Scientist: The target is a bacterial DUF4286 family protein: MIIYEVNLTVNNSVAEQYEKWLTDHIREMLSFEGFISADWYEVEGSESNKSVWSIHYRLKNRESLENYFREHAQRMRQEGLRRFAGKFSAHRRILLQKENLAAEA

The starting binder is a nanobody: QVQLVQSGGGLVQAGGSLRLSCAASVRDVIFGIMGWYRQAPGKQRELVADIHRSGSTHYADSGKGRFTISRDNAKNTVYLQMNRLKPEDTAVYYCHAILYDPYGDSAWGQGTQVTVSS

A model of the two together, with the target as the first chain:
């Protein structure tokens, strides 16, 4: 399993509009082959004028992520940039599950 | 770290032309999308034009028909030709580029002032 992590820092001046747009954006992301689900987190302790979110997309395998990169990523990144230039930033990571450690029943 | 260095800009009379350039400081990277944005005092930064590595272009209405974006992929350089300039084109112009990779790292240029006098 692979997590494609997208970390967003959004100026509060546009946060409400960004959140509405981001909901639809995430739904489109989930339409791509191999995207299983997305968890959307609010990050505590952000600056007073900023909202910080983390989106964890779960993908079936690395091939699915590479296909997204080739076929969709540039367009998807442009959509946010064209609407909100200068009002947000994004930082992305790829997380590879090392282990799944669970509490014993 | 990718750095974008802008050149061009300055003061021009209405009806004049300017050509903006923006080049990456490093060579061995591929940009998927390069583009130009502008910000006038008291206004939000707005798209002017962008161009995909395939050559496909998109223009904002404000400069459509007057502005032409182009790129040189071998030099990692994007250009904006601005013709028939108007006082309302006065702004700081920023280039932006997005790496062609899964991380989508991007960078802004330092900005260049364009001033169009009537």
């Amino acid at each position: 399993m692979i997590i494609y992590e997208v970390n967003l820092t959004v100026n509060n001046s546009v946060a409400e509009q960004y959140e509405k747009w981001l909901t639809d954006h995430i739904r489109e992301m989930l339409s791509f082959e191999g995207f299983i689900s997305a968890d959307w987190y609010e990050v505590e302790g952000s600056e007073s004028n900023k909202s910080v979110w983390s989106i964890h997309y779960r993908l079936k395998n690395r091939e699915s992520l590479e296909n997204y990169f080739r076929e969709h990523a540039q367009r998807m990144r442009q959509e946010g940039l064209r609407r909100f230039a200068g009002k947000f930033s994004a930082h992305r990571r790829i997380l590879l599950q090392k282990e799944n450690l669970a509490a014993e029943a | 770290q990718v750095q974008l260095v802008q050149s061009g800009g300055g003061l021009v009379q209405a009806g004049g032309s300017l050509r903006l350039s923006c080049a990456a400081s490093v060579r061995d990277v591929i940009f998927g999308i390069m583009g130009w944005y502008r910000q006038a005092p008291g206004k939000q930064r707005e798209l002017v034009a962008d161009i995909h590595r395939s050559g496909s272009t998109h223009y904002a209405d404000s400069g459509k028909g007057r502005f032409t974006i182009s790129r040189d992929n071998a030099k990692n350089t994007v250009y904006l030709q601005m013709n028939r300039l108007k006082p309302e084109d006065t702004a700081v112009y920023y280039c932006h580029a997005i790496l062609y990779d899964p991380y989508g790292d991007s960078a802004w240029g330092q900005g260049t002032q364009v001033t169009v006098s009537s």

Where do they meet?

Colleague: Mostly along a helical stretch of the target bearing Gln74, Arg77, Gln78, Leu81 and Arg82. The binder's Asp50, in CDR2, forms a salt bridge with that Arg82, while framework residues cover Leu81. CDR3 reaches across to target Phe69 and the strand residues Arg92 and Ile94. Numbering is sequential along each chain and follows no antibody scheme. All structures and binding changes here are computed, not measured.

Scientist: Is a binder variant with p.Ile98Asp, p.Asp101Ser and p.Gly104Asp predicted to bind less well than the start?

Colleague: No, comparable binding is expected. In CDR3, Asp98 replaces packing against target Arg77 with a salt bridge. However, Ser101 loses contact with target Phe69, and binder Pro102 loses its backbone hydrogen bond to Arg77. Gains and losses may cancel, and the start remains the current lead.

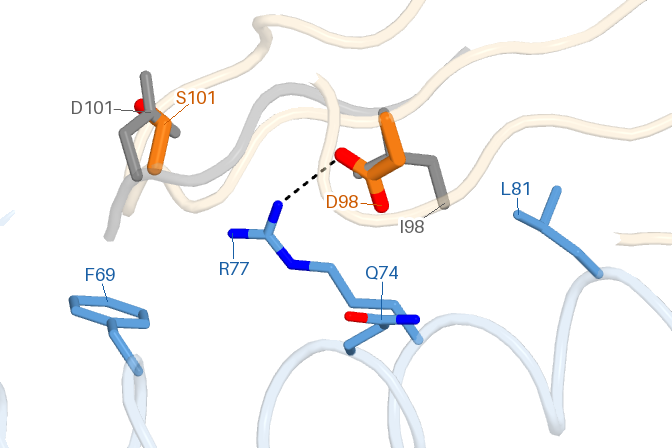
Substitutions p.Ile98Asp and p.Asp101Ser, with old side chains gray, new ones orange, and target Phe69, Gln74, Arg77 and Leu81 blue. The close-ups each come from a single predicted structure, whose polar contacts are dashed; the discussion ignores those that don't recur across predictions.

Scientist: Is p.Ile98Phe likely to harm binding?

Colleague: No, it is likely beneficial. Isoleucine rests against target Arg77 alone, whereas phenylalanine also reaches Gln78 and Leu81. The larger ring probably buries more of the helix's nonpolar surface. This variant becomes the current lead.

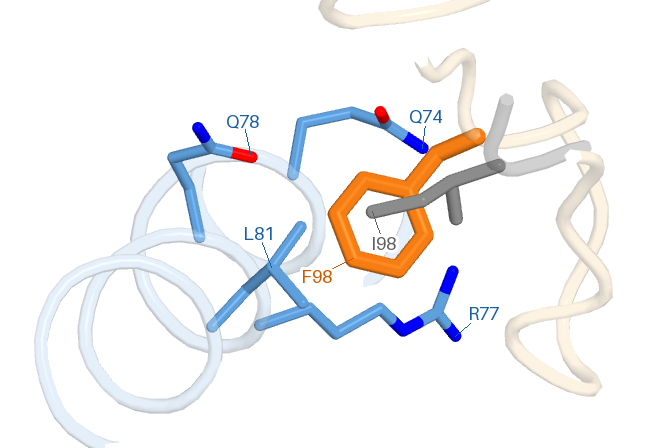
Substitution p.Ile98Phe beside target Arg77, Gln78 and Leu81.

Scientist: Following p.Asp50Tyr, p.Asp101Glu and p.Tyr103Phe, how does the binder compare with the current lead?

Colleague: It is predicted to bind far worse, with no reliable placement on the target. Tyrosine cannot reproduce Asp50's salt bridge to target Arg82, which is one plausible cause, but either CDR3 substitution could contribute.

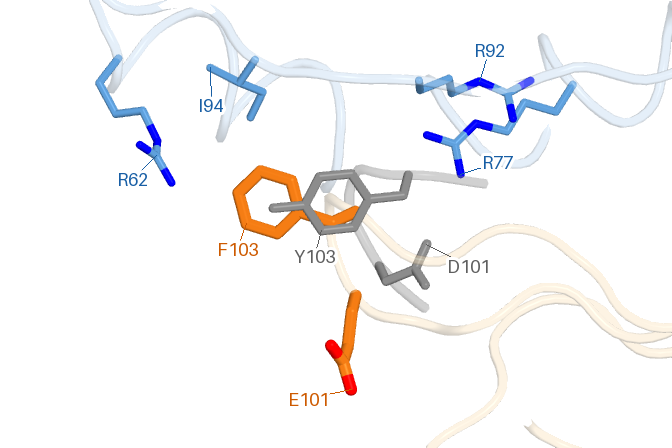
Substitutions p.Tyr103Phe and p.Asp101Glu with target Arg62, Arg77, Arg92 and Ile94.

Scientist: Should p.His52Tyr go into affinity maturation?

Colleague: On this prediction, no; it seems to undermine binding. His52, in CDR2, has no stable target contact to lose, and the variant's placement is uncertain, so the contacts don't explain the drop.

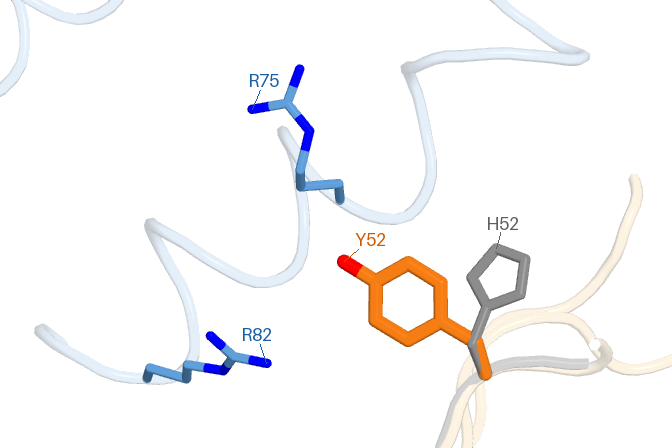
Substitution p.His52Tyr laid onto the earlier pose, near target Arg75 and Arg82.

Scientist: Would p.His52Tyr together with p.Tyr100Gln and p.Asp105Arg hurt how the binder sticks?

Colleague: No, it is expected to help, actually, though the contacts give no clear reason. Tyr52 only grazes target Arg75, Gln100 is as marginal as the tyrosine it replaces, and position 105 has no lasting contact before or after. Since Tyr52 alone is unfavorable, one or both of its companions presumably matter. All three carry forward.

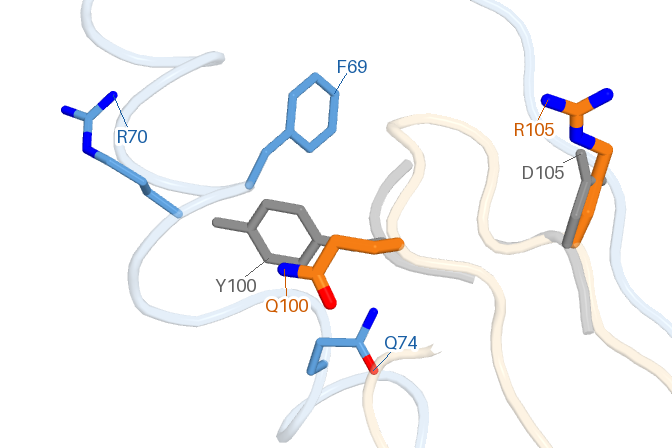
Substitutions p.Tyr100Gln and p.Asp105Arg with target Phe69, Arg70 and Gln74.

Scientist: Is weaker binding expected from p.Gly32Asn?

Colleague: Yes, much weaker binding is predicted. Gly32, in CDR1, just brushes target Gln74. Asparagine packs against that residue and makes a backbone hydrogen bond to it, but neighboring binder Ile33 loses its own. Perhaps the loop needs glycine's backbone freedom more than an added contact.

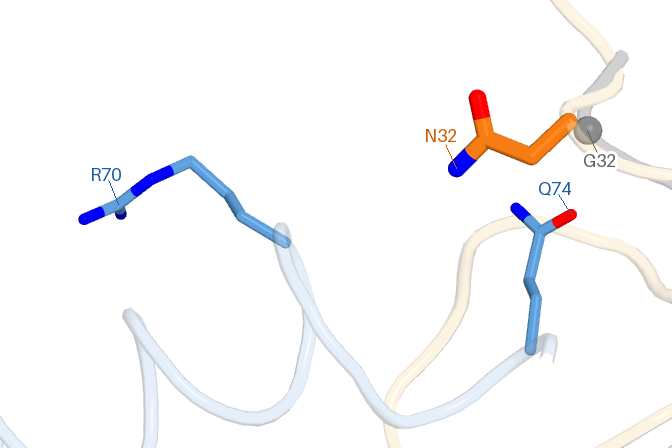
Substitution p.Gly32Asn near target Arg70 and Gln74, with the old binder laid onto the new pose.

Scientist: Are p.His58Glu, p.Phe98Gly and p.Asp101Asn likely to be harmful together?

Colleague: Yes, likely very harmful, and no dependable complex emerges. The variant removes the histidine ring lying against target Arg82 and the phenyl ring covering target Arg77, Gln78 and Leu81. Lost packing may matter, but the three effects can't be separated.

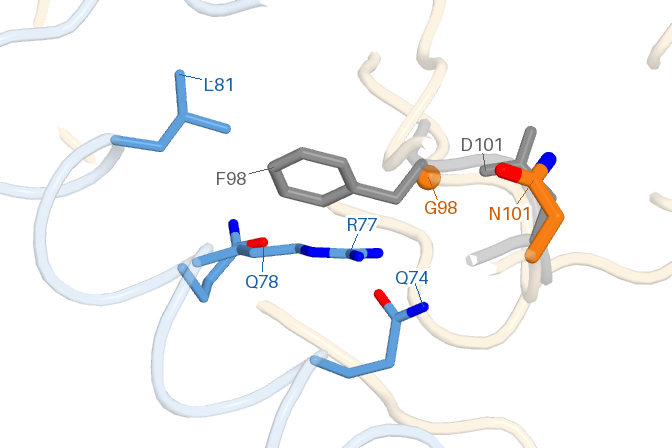
Substitutions p.Phe98Gly and p.Asp101Asn with target Arg77, Gln78 and Leu81.

Scientist: Following p.Asp101Asn alone, how does the binder compare?

Colleague: It is predicted to bind far worse than the current lead, again without a settled position. Asp101 makes a backbone hydrogen bond with target Arg77. Asparagine is similar in size but neutral, so the charge may help near this arginine-rich surface, or the carboxylate may shape CDR3.

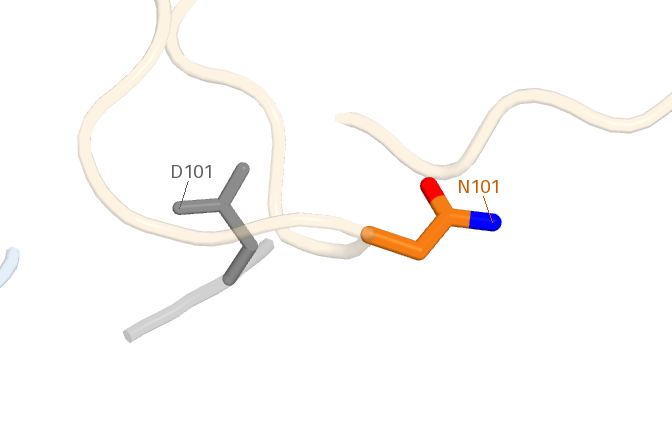
Substitution p.Asp101Asn laid onto the earlier pose, with no target residue close enough to draw.

Scientist: Should p.His58Tyr go into affinity maturation?

Colleague: No, it is predicted to undermine binding. Both rings at this CDR2 position lie against target Arg82, so the contacts leave the preference for histidine unexplained.

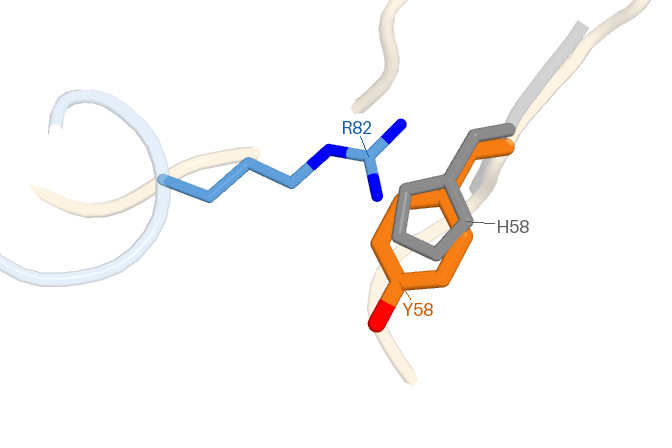
Substitution p.His58Tyr beside target Arg82.

Scientist: Would p.Ile33Tyr, p.Tyr52Arg and p.Tyr103His hurt binding?

Colleague: No, they likely have no real net effect. Tyr33 keeps isoleucine's contacts and adds target Arg75, while Arg52 finds no steady partner. His103 gives up packing on target Ile94 but adds a hydrogen bond to the backbone of target Arg92. These trades may balance, and the current lead stays.

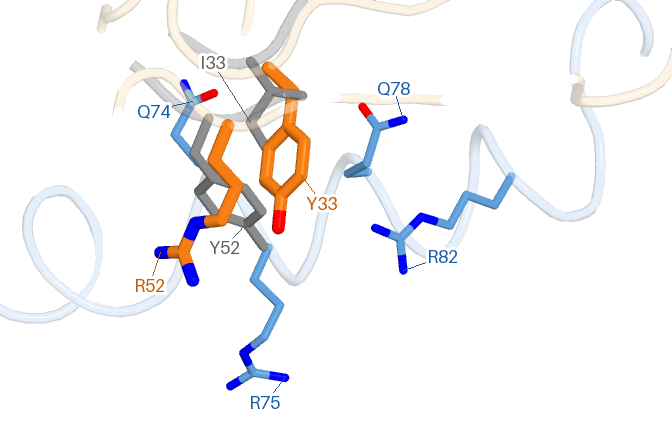
Substitutions p.Ile33Tyr and p.Tyr52Arg with target Gln74, Arg75, Gln78 and Arg82.

Scientist: Would a variant with p.Phe98Leu, p.Leu99Lys and p.Tyr103Ile be expected to bind less well?

Colleague: Yes, far weaker binding is predicted. Leu98 touches target Gln74 and Arg77 but misses Gln78 and Leu81. Lys99 loses the backbone hydrogen bond to target Gln74, and Ile103 packs against target Arg92 instead of Ile94. The smaller aliphatic side chains may lack the rings' reach, though no substitution is isolated.

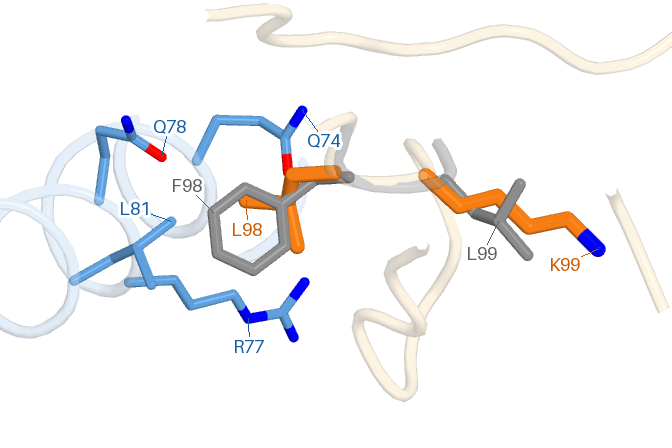
Substitutions p.Phe98Leu and p.Leu99Lys with target Gln74, Arg77, Gln78 and Leu81.

Scientist: Are p.Asp50Ala, p.Phe98Gly and p.Gln100Asn likely to be harmful?

Colleague: Yes, likely severely so, with no trustworthy binding geometry. Alanine cannot supply Asp50's polar bonds to target Gln78 and Arg82, and glycine has nothing to replace Phe98's ring. Those losses seem likelier causes than shortening Gln100, which only skims target Gln74.

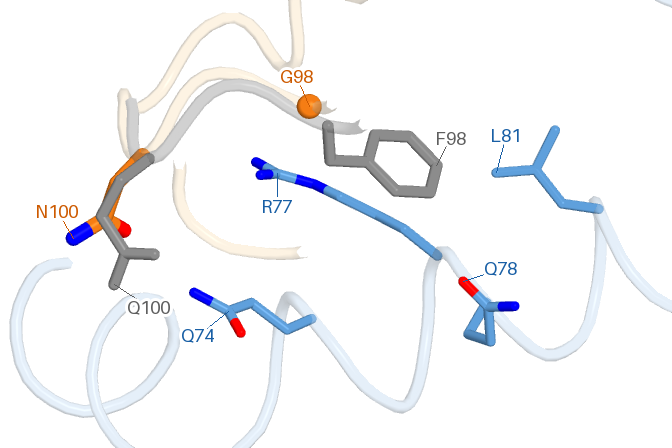
Substitutions p.Phe98Gly and p.Gln100Asn with target Gln74, Arg77, Gln78 and Leu81.

Scientist: Following p.Ile30Arg, p.Ile33Thr and p.Pro102Ile, how does the binder compare?

Colleague: It is predicted to bind better than the current lead. Pro102 packs only against target Phe69, while Ile102 also reaches Leu65, Glu66 and Ile94, plausibly filling a largely hydrophobic patch between helix and strand. Thr33 hydrogen-bonds to target Gln74 in place of isoleucine's backbone bond, and position 30 still has no stable contact. Binder Gly104 gains a backbone bond to target Arg92, although Phe98 loses contact with target Gln78. The credit can't be divided, and all three substitutions carry forward.

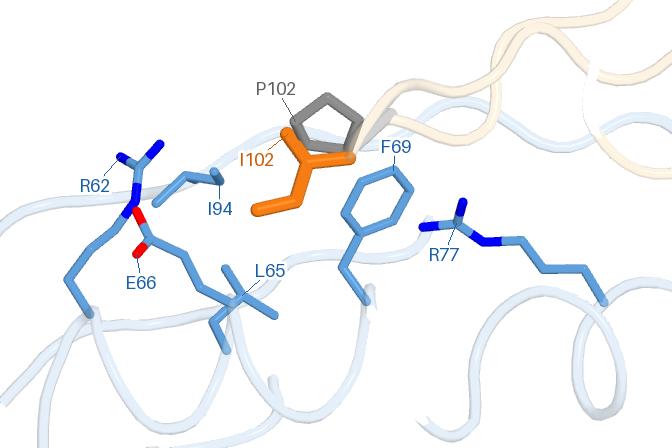
Substitution p.Pro102Ile among target Leu65, Glu66, Phe69 and Ile94.

Scientist: Should the reversion p.Thr33Ile go into affinity maturation?

Colleague: No, it is predicted to undermine binding badly, leaving the binder's placement unresolved. Threonine's small polar side chain may suit target Gln74 and Gln78. Yet isoleucine is accommodated in earlier leads, so this preference probably depends on Arg30, Ile102 or both.

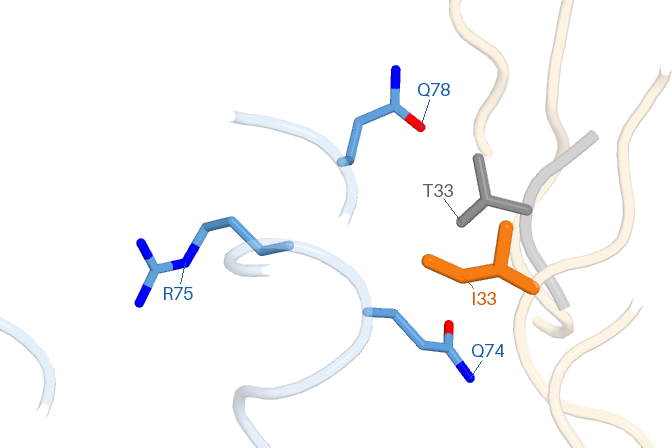
Substitution p.Thr33Ile near target Gln74, Arg75 and Gln78.

Scientist: Would p.Ile102Thr hurt how the binder sticks?

Colleague: Yes, it's predicted to hurt a great deal. Thr102 keeps its contact with target Phe69 and the backbone bond to Arg77, but loses Leu65, Glu66 and Ile94. Binder Asp101 also loses its bond to Arg77. Both side chains are beta-branched, which suggests the patch favors isoleucine's extra size and nonpolar surface.

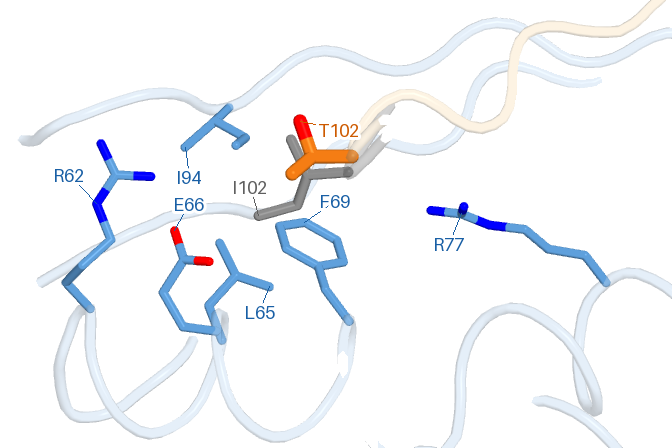
Substitution p.Ile102Thr among target Leu65, Glu66, Phe69 and Ile94.

Scientist: Is weaker binding expected with p.Asp50Asn, p.Ile102Trp and p.Tyr103Trp?

Colleague: Yes, far weaker binding is predicted, and no convincing arrangement appears. Asn50 lacks the charge that pairs with target Arg82, and two adjacent tryptophans may crowd the surface around target Ile94. Either or both could be responsible.

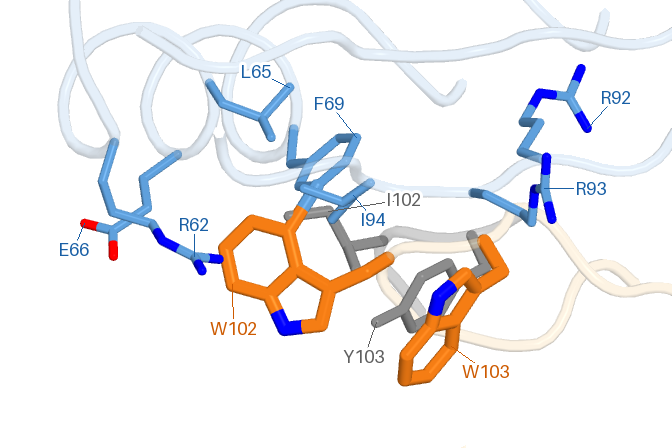
Substitutions p.Ile102Trp and p.Tyr103Trp with target Leu65, Phe69, Arg92 and Ile94.

Scientist: Are p.Tyr52Glu, p.His58Asn and p.Asp101Asn likely to harm binding?

Colleague: Yes, likely by a lot, and the variant can't be placed reliably. It removes Tyr52's ring, now resting against target Gln74 and Arg75, and His58's ring against target Arg82. Still, p.Asp101Asn alone is very damaging in an earlier lead and might suffice here.

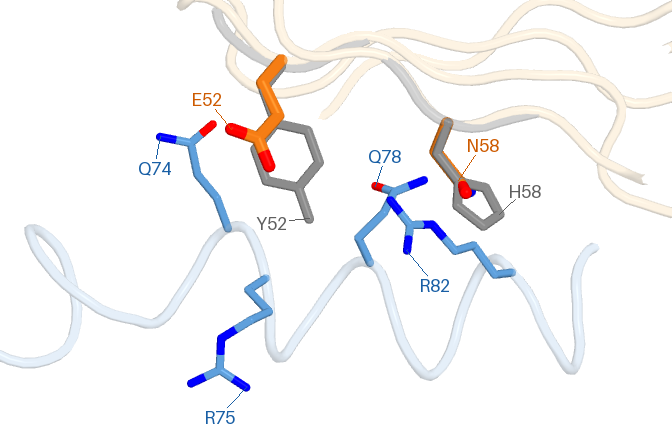
Substitutions p.Tyr52Glu and p.His58Asn laid onto the earlier pose, with target Gln74, Arg75 and Arg82.

Scientist: Following p.His58Tyr in this background, how does the binder compare?

Colleague: It is predicted to bind far worse than the current lead. Tyrosine again keeps the contact with target Arg82, so the cause is unclear, but histidine is preferred in both backgrounds.

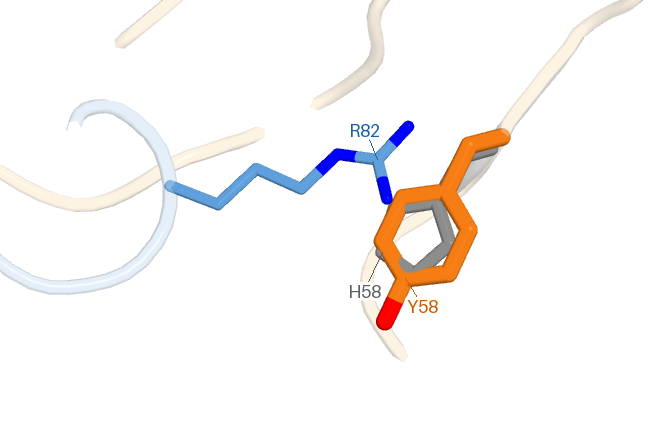
Substitution p.His58Tyr next to target Arg82.

Scientist: Which design is best overall?

Colleague: The one combining p.Ile30Arg, p.Ile33Thr, p.His52Tyr, p.Ile98Phe, p.Tyr100Gln, p.Pro102Ile and p.Asp105Arg. It has a confidently modelled interface and is predicted to bind far better than the start: QVQLVQSGGGLVQAGGSLRLSCAASVRDVRFGTMGWYRQAPGKQRELVADIYRSGSTHYADSGKGRFTISRDNAKNTVYLQMNRLKPEDTAVYYCHAFLQDIYGRSAWGQGTQVTVSS

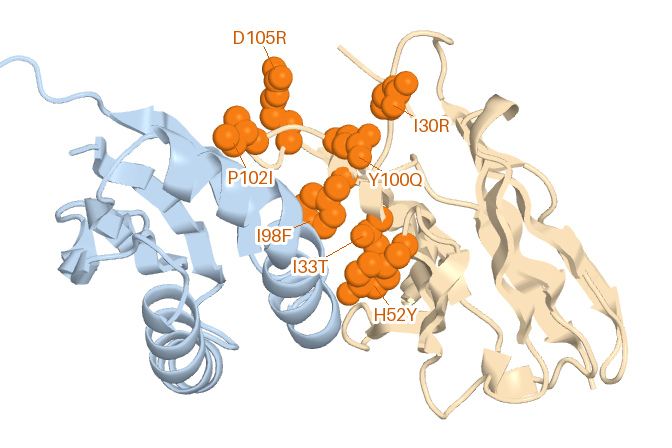
The whole final complex, with the target pale blue, the binder pale orange, and side chains that differ from the start as orange spheres.

Scientist: So what does this target want from a binder?

Colleague: The predictions favor two hydrophobic anchors in CDR3: an aromatic ring at 98 against target Arg77 and Leu81, and isoleucine at 102 against target Leu65, Phe69 and Ile94. Beside them, binder Tyr103 and Gly104 make backbone bonds to target Arg92, while framework Tyr37 and Trp108 cover target Leu81 and Ala85.

Among the binder's polar positions, they favor aspartate at 101, histidine at 58 and, in the final background, threonine at 33. Asp50 also looks worth keeping opposite target Gln78 and Arg82, although it is only ever replaced alongside other residues. They argue against asparagine at 32 or 101, tyrosine at 58, stripping the ring from 98, and a small polar residue at 102. Positions 33 and 52 are best judged together with the rest of the sequence, because a residue disfavored in one background can be accommodated in another.